The target is an NTP pyrophosphohydrolase MazG-like domain-containing protein from unclassified Elusimicrobiota, possibly just one domain: MKGFEKESKKFSELLGIIRKLLGPGGCPWDREQSHKSLLKYLREESGEFARAVRKRDYGNMKEELGDILLQVALHSELARKGKKFDIGGVLSVLNRKLIRRHPHVFGKSRAKNAGDVVKQWNKIKKREKKRRKTRGVDA

The starting binder is a nanobody, numbered sequentially rather than by an antibody scheme: EVQLVESGGGLVQAGGSLRLFCAASGFPVSEYQFAWLRQAPGKRREWVALISEGGRIAYADSVKDRFTISRDNAKNTVSLQMNSLKPEDTAIYFCARLLMMEPRLWGQGTQVTVSS

The predicted pose of the binder on its target:
Amino acid sequence: MKGFEKESKKFSELLGIIRKLLGPGGCPWDREQSHKSLLKYLREESGEFARAVRKRDYGNMKEELGDILLQVALHSELARKGKKFDIGGVLSVLNRKLIRRHPHVFGKSRAKNAGDVVKQWNKIKKREKKRRKTRGVDA
Amino acid sequence: EVQLVESGGGLVQAGGSLRLFCAASGFPVSEYQFAWLRQAPGKRREWVALISEGGRIAYADSVKDRFTISRDNAKNTVSLQMNSLKPEDTAIYFCARLLMMEPRLWGQGTQVTVSS
Repeated sequence: MKGFEKESKKFSELLGIIRKLLGPGGCPWDREQSHKSLLKYLREESGEFARAVRKRDYGNMKEELGDILLQVALHSELARKGKKFDIGGVLSVLNRKLIRRHPHVFGKSRAKNAGDVVKQWNKIKKREKKRRKTRGVDA
Repeated sequence: EVQLVESGGGLVQAGGSLRLFCAASGFPVSEYQFAWLRQAPGKRREWVALISEGGRIAYADSVKDRFTISRDNAKNTVSLQMNSLKPEDTAIYFCARLLMMEPRLWGQGTQVTVSS
């Protein structure tokens, strides 16, 4: 993807660091973490970010976003080790959802007014609900 | 609100013992990893003892077999028993709550002074 080479390199570095810390020969304390044990940290980091936003503290906003991203990376690596999914799967699901729900930006149909946008949205939601039923996938 | 408060420091003669306490407020000690760290005058802050959620413990070589870290979930405290104290153990001692080996919450520290 053009325009993001530096950011992609840093993200790859993060994933590599996490894999090393949680892998064979990594940090025994970090290897004790599980999906369950990490839940409290995810809650705490999102709260810290909210506080930084209210204070307009951009330095802490940057740090807390990194801490939230750390949680995404940790859970994804734990899932990869357990052969359930990985960060690529997480991103693919998110990207497909965002594109599908914004046909007025990514689709060939063009909305001419607010009413058209609402109609397209309702049609998409109806298809998504129908597909979940026919595949038997429930929340 | 979350905080850590250390206590139990003081003046002791070489060879003596002290017990430090770290009282946690706003969260249960059973759910987190903790460390004791210390900082001597003019020196970098250094790790002394670690305890994980699951009870894994590690010590710096300089304090091994003399110091014991422990956790009391009922009192919501983490402790450091320090035996056979040496003048080199003189420092401000800090309790910290950790994530991925990074201190995320600190106490104010408690002074330990070991006289020869």

The site is mostly helical, with target Trp29, Tyr41 and Leu74 lying among charged residues such as Glu32, Lys40 and Glu44. All structures and binding outcomes here are computed, not measured. Each round changes binder residues in the working design, the best so far, and the partners they contact are the target's.

Q: CDR2's Arg56 packs against Pro28 and Trp29 and forms a salt bridge with Glu32, while CDR3's Arg97 pairs with Glu44. What does R56E/R97H do?

A: It is predicted to destabilize the complex, and no reliable pose emerges. Both changes remove positive charge facing a target glutamate, which probably costs the salt bridges.

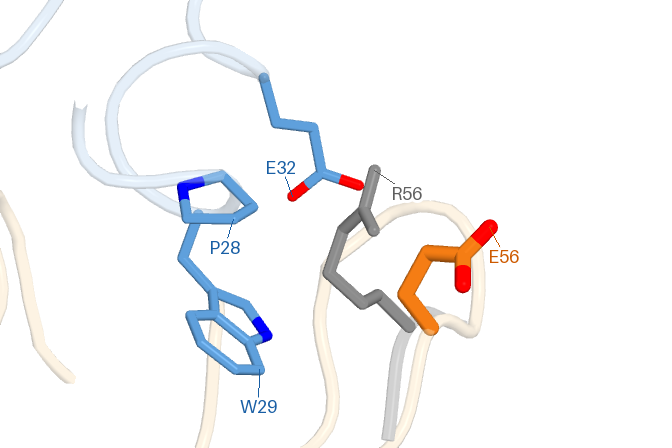
R56E near target Pro28, Trp29 and Glu32, with the old side chain gray, the new one orange and target residues blue. Throughout, dashed lines are the polar contacts of just the one model drawn; some don't hold up in repeat predictions, and the text doesn't count them.

Q: CDR1's Tyr32 rests on Lys40 and Tyr41 and hydrogen-bonds to Glu44, and CDR2's Leu50 lies against Trp29. How does Y32P/L50P fare?

A: Strong destabilization is predicted, with the binder's placement uncertain. Proline restricts the backbone and lacks an amide hydrogen, so either change might distort the binding surface.

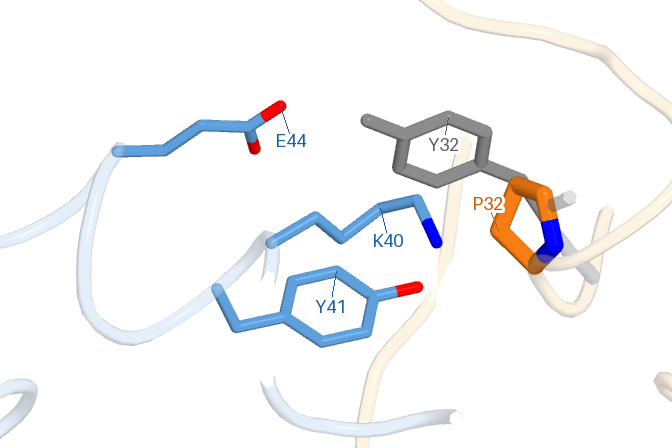
Y32P with target Lys40, Tyr41 and Glu44.

Q: Gly54 in CDR2 grazes Glu32, and Leu98 in CDR3 grazes Tyr41. What follows from G54K/L98I?

A: The pair is predicted to stabilize the complex and joins the working design. Lys54 packs against Glu32, while Ile98 stays marginal. The added packing is a plausible cause, though neither change is tested alone.

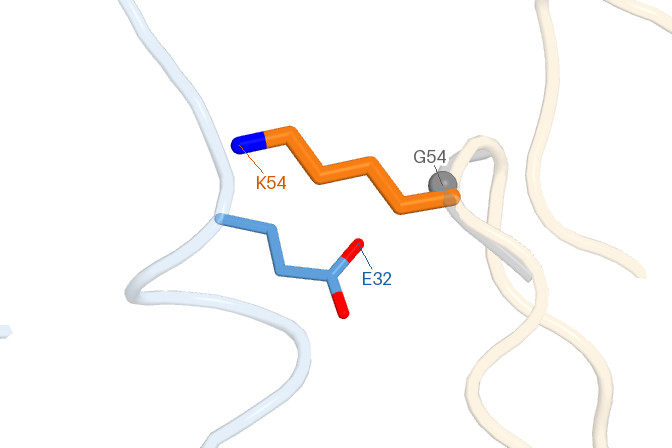
G54K beside target Glu32.

Q: Binder Tyr32 contacts Lys40, Tyr41 and Glu44. CDR2's Glu53 pairs with Lys40 and hydrogen-bonds to target Gln33, but sits near the like-charged Glu32. What about Y32L/E53N?

A: Predicted stability is essentially unchanged, so the working design stays. Leu32 keeps only Tyr41, and binder Glu31 loses its backbone hydrogen bond to Lys40. Asn53 hydrogen-bonds to Ser37 and, through backbone, to Glu32, while binder Phe27, Ser52 and Lys54 add contacts. Gains and losses may cancel.

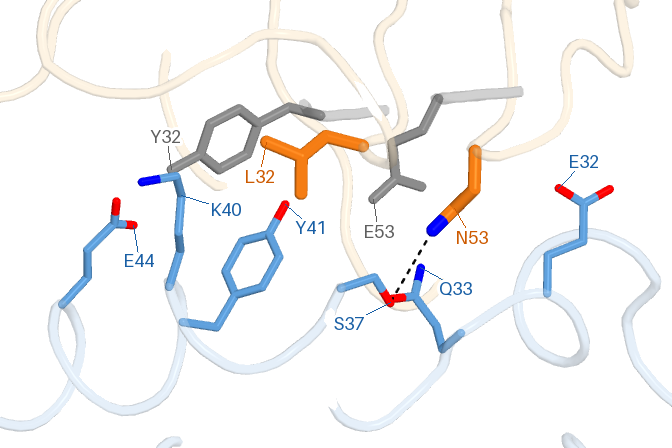
Y32L/E53N among target Glu32, Ser37, Lys40, Tyr41 and Glu44.

Q: CDR2's Ser52 hydrogen-bonds to Glu32, and Arg56 contacts Pro28, Trp29 and Glu32. What happens with S52A/R56Y?

A: The complex is predicted to be greatly destabilized, and its arrangement is unresolved. Alanine has no hydroxyl and tyrosine no charge, so Glu32 probably loses both polar partners.

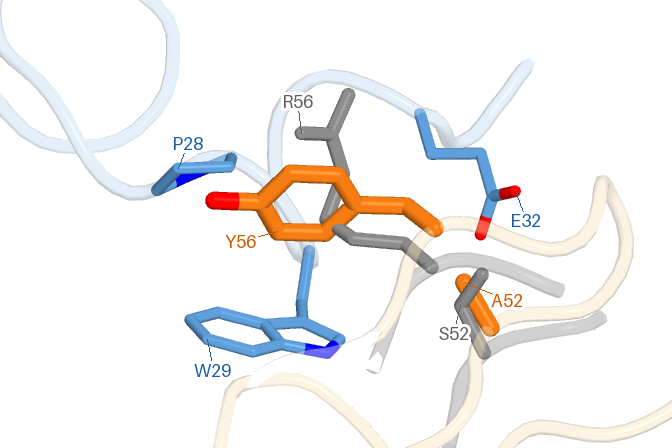
S52A/R56Y near target Pro28, Trp29 and Glu32.

Q: Ser52 bonds to Glu32, and Arg97 to Glu44. What is the effect of S52T/R97A?

A: The prediction is severe destabilization, without a dependable pose. Alanine cannot make the salt bridge. Threonine keeps a hydroxyl, but its extra methyl might crowd the site.

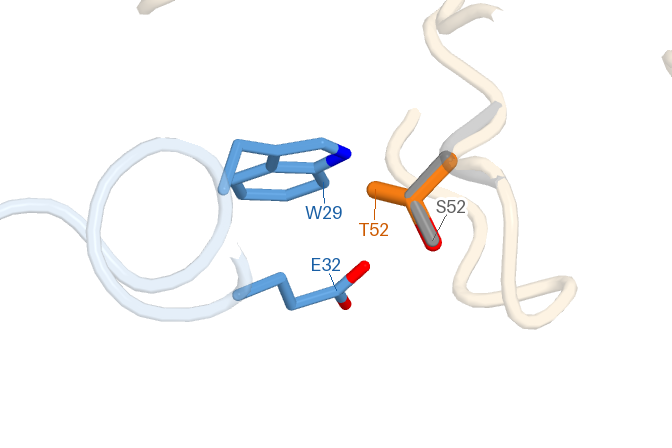
S52T laid onto the working design's pose, with target Trp29 and Glu32.

Q: Ser52 hydrogen-bonds to Glu32, and Lys54 packs against the same residue. How does S52V/K54R turn out?

A: It is predicted to destabilize the complex sharply, leaving no trustworthy contacts to examine. Arginine preserves lysine's charge, so suspicion falls more on valine, which cannot replace serine's hydrogen bond.

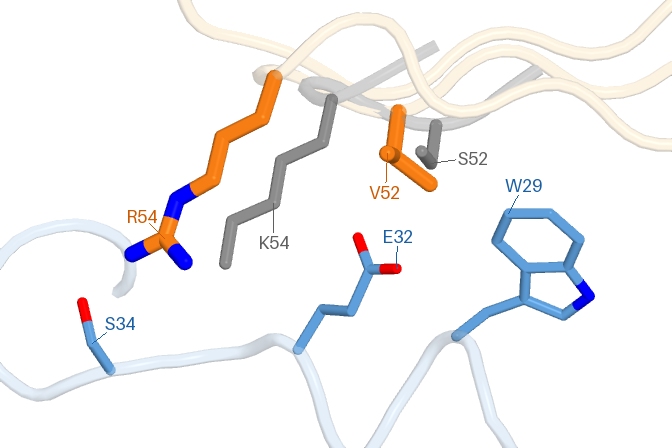
S52V/K54R near target Trp29, Glu32 and Ser34.

Q: Glu53 bonds to target Gln33 and Lys40 while lying near Glu32. CDR3's Glu102 sits close to Glu63 and Asp67. What does E53A/E102M bring?

A: Stabilization is predicted, and both changes carry forward. Ala53 only brushes Glu32, and Met102 only brushes Leu70. With so little new contact, relief of charge repulsion is the likely benefit, apparently outweighing the lost bonds.

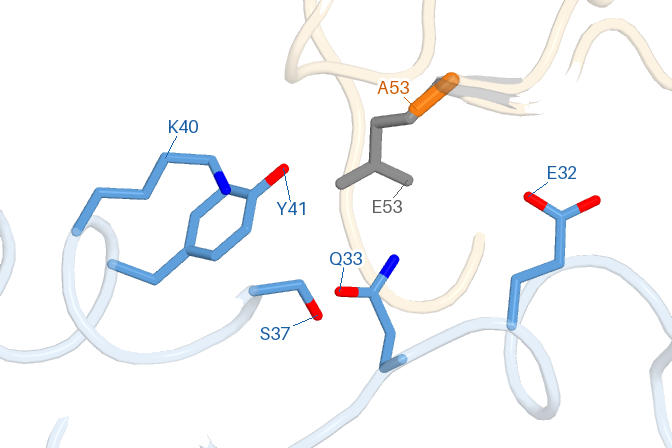
E53A with target Glu32, Gln33, Lys40 and Tyr41.

Q: Leu50 packs on Trp29, and CDR3's Leu99 now nestles against target Gln33, Leu38 and Tyr41. What comes of L50R/L99M?

A: This pair is predicted to destabilize the complex and is dropped. Arg50 still meets Trp29, while Met99 keeps Tyr41 and trades Gln33 and Leu38 for Leu70. Flexible methionine may fill the pocket less well, or arginine's charge may be unwelcome beside the tryptophan.

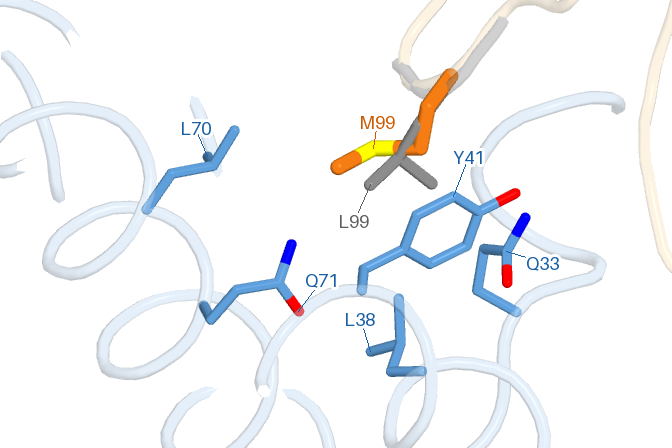
L99M among target Gln33, Leu38, Tyr41 and Leu70.

Q: Leu99 touches target Gln33, Leu38 and Tyr41, and nearby Met101 touches Cys27 and Trp29. What about L99F/M101L?

A: The complex is predicted to be stabilized, making this the working design. Phe99 retains leucine's partners and reaches Leu74. Leu101 keeps methionine's contacts, though binder Met100 loses Leu21. The aromatic ring probably fills the largely nonpolar pocket more completely.

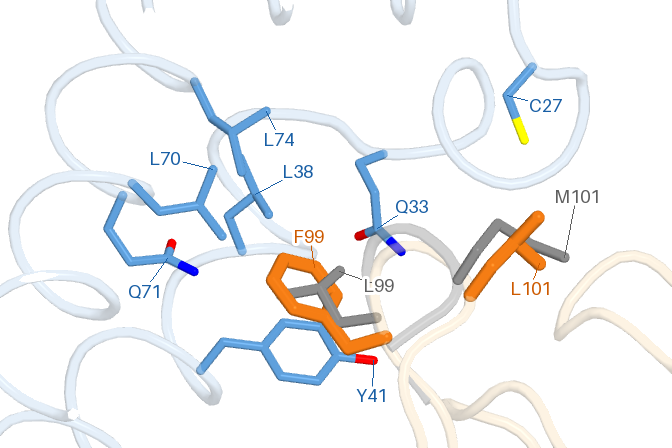
L99F/M101L with target Cys27, Gln33, Leu38, Tyr41 and Leu74.

Q: Ser52 bonds to Glu32, and Leu101 rests on Cys27 and Trp29. What does S52E/L101V do?

A: Heavy destabilization is predicted, and the binder finds no convincing position. Glu52 would put negative charge next to Glu32, and the shorter valine may fall short of leucine's partners.

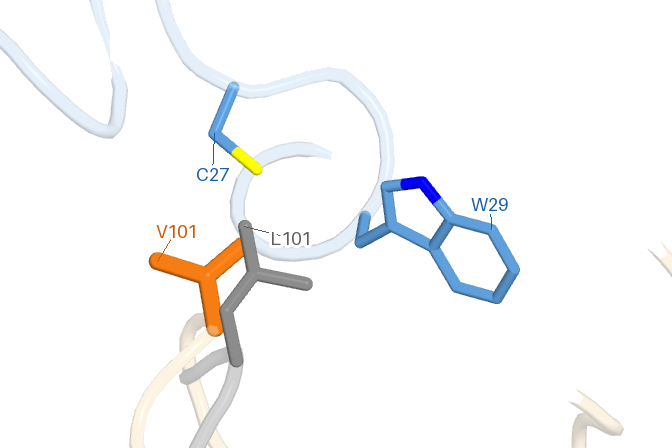
L101V beside target Cys27 and Trp29.

Q: The binder's Gln33, in CDR1, packs on Trp29 and hydrogen-bonds to its backbone. CDR3's Met100 contacts Asp30 and Leu74. How does Q33P/M100F fare?

A: It is predicted to destabilize the complex greatly. Phe100 adds contacts with Leu21 and Leu22, but Pro33 leaves Trp29 and only skims Tyr41. Losing the hold on Trp29 may outweigh the extra packing, although the bulky ring could also fit poorly.

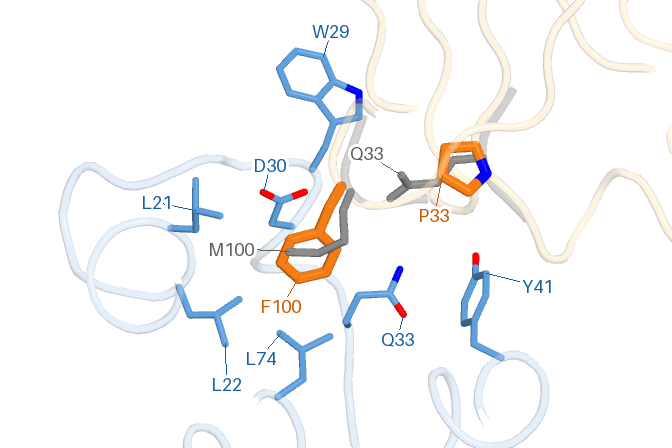
Q33P/M100F among target Leu21, Leu22, Trp29, Asp30, Tyr41 and Leu74.

Q: In CDR2, Ala53 lightly touches Glu32, and Ile57 lightly touches Trp29. What follows from A53E/I57T?

A: The prediction is destabilization, so neither is kept. Glu53 regains the Lys40 salt bridge and hydrogen-bonds to target Gln33 and Tyr41, but again approaches Glu32. Thr57 remains peripheral. Binder Tyr32 gains packing on Glu44, while binder Gln33 loses packing on Trp29. As in the E53A round, repulsion seems to matter more than glutamate's bonds.

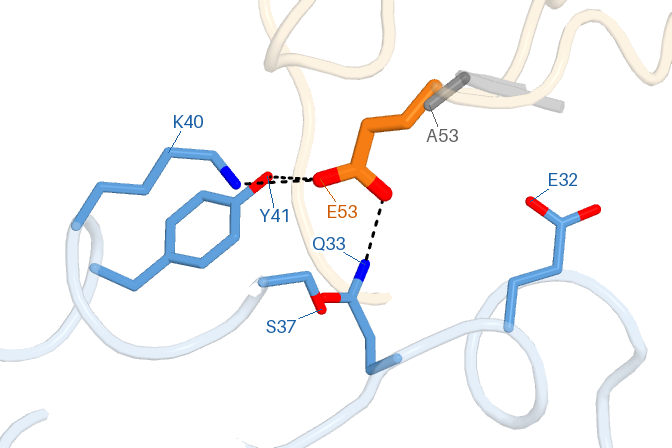
A53E with target Glu32, Gln33, Lys40 and Tyr41.

Q: Arg97 pairs with Glu44, and Phe99 sits among target Gln33, Leu38, Tyr41 and Leu74. What happens with R97E/F99D?

A: A large destabilization is predicted, with no credible binding geometry. Glu97 would repel Glu44, and Asp99 would bury a charge in a greasy pocket, so either could be responsible.

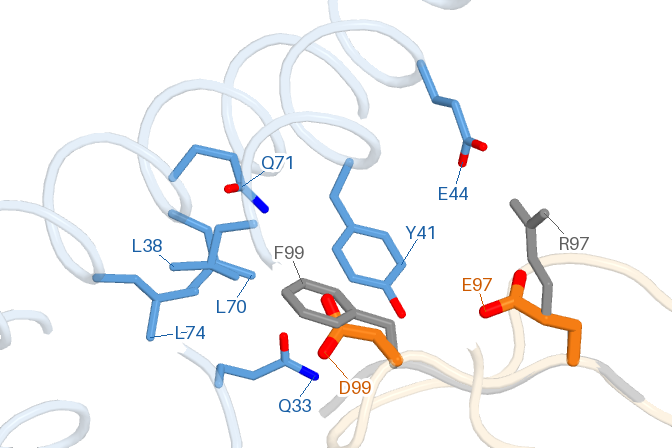
R97E/F99D laid onto the working design's pose, with target Leu38, Tyr41, Glu44 and Leu74.

Q: Ser52 hydrogen-bonds to Glu32, and Met100 lies against Asp30 and Leu74. What is the effect of S52R/M100I?

A: The complex is predicted to be severely destabilized, and the pose is uncertain. Arginine complements Glu32 in charge but may be too large here, and branched isoleucine may not fit where methionine does.

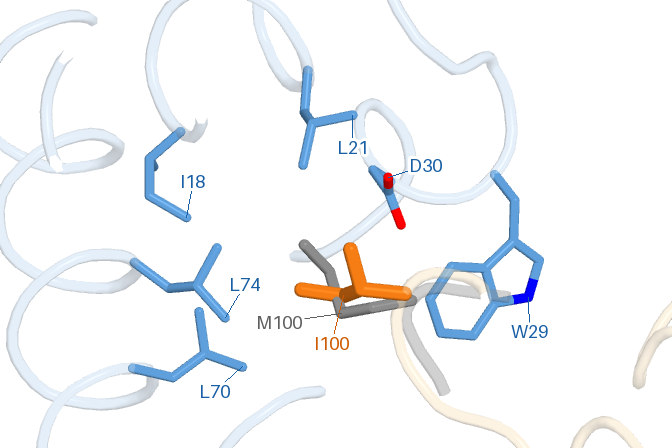
M100I near target Leu21, Trp29, Asp30 and Leu74.

Q: Lys54 packs on Glu32, and Leu101 on Cys27 and Trp29. How does K54L/L101M turn out?

A: Predicted stability holds about level, and the working design stands. Both new residues keep the same partners, and Ser52 gains packing on Trp29. This suggests that position 54 supplies packing more than charge, and that Phe99 mattered more than Leu101 earlier.

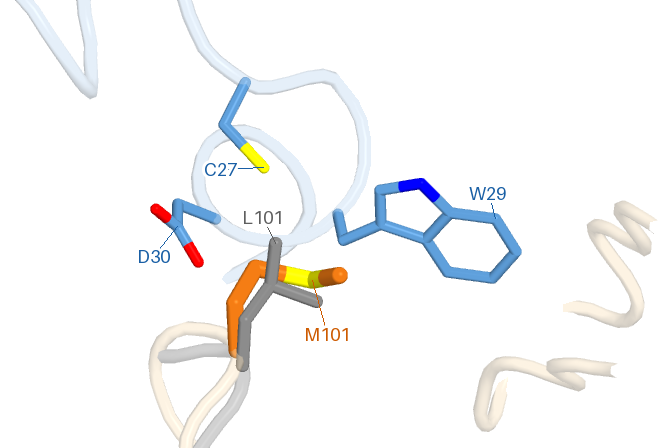
L101M beside target Cys27, Trp29 and Asp30.

The best design carries E53A/G54K/L98I/L99F/M101L/E102M and is predicted to form a far more stable complex than the starting binder, with a confidently modelled interface: EVQLVESGGGLVQAGGSLRLFCAASGFPVSEYQFAWLRQAPGKRREWVALISAKGRIAYADSVKDRFTISRDNAKNTVSLQMNSLKPEDTAIYFCARIFMLMPRLWGQGTQVTVSS

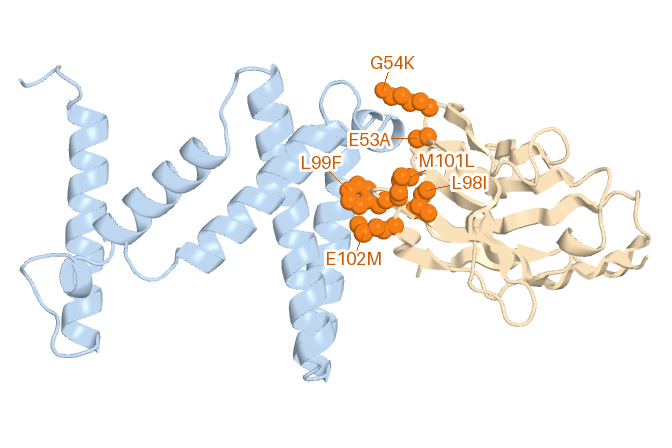
The final complex, with the target pale blue, the binder pale orange and side chains differing from the start as orange spheres.

The predictions favor a binder that surrounds target Trp29 using Gln33, Leu50, Arg56, Ala58 and leucine or methionine at 101. They favor phenylalanine at 99 against target Leu38, Tyr41 and Leu74, with binder Met100 alongside. Binder Glu31 and Tyr32 cover Lys40 and Tyr41.

The target's acidic residues appear to want positive or hydrogen-bonding partners: Ser52 and Arg56 for Glu32, Arg97 for Glu44, and the untested Arg104 for Glu45 and Asp67. Binder position 54 accepts lysine or leucine, while 53 and 102 do best uncharged.

The predictions disfavor acids near the target's carboxylates or in the nonpolar pocket, prolines at contact positions, and replacing Arg56, Arg97 or Ser52. Every variant lacking Ser52 is predicted to be far less stable, but because changes always come in pairs, each single-residue preference remains an inference.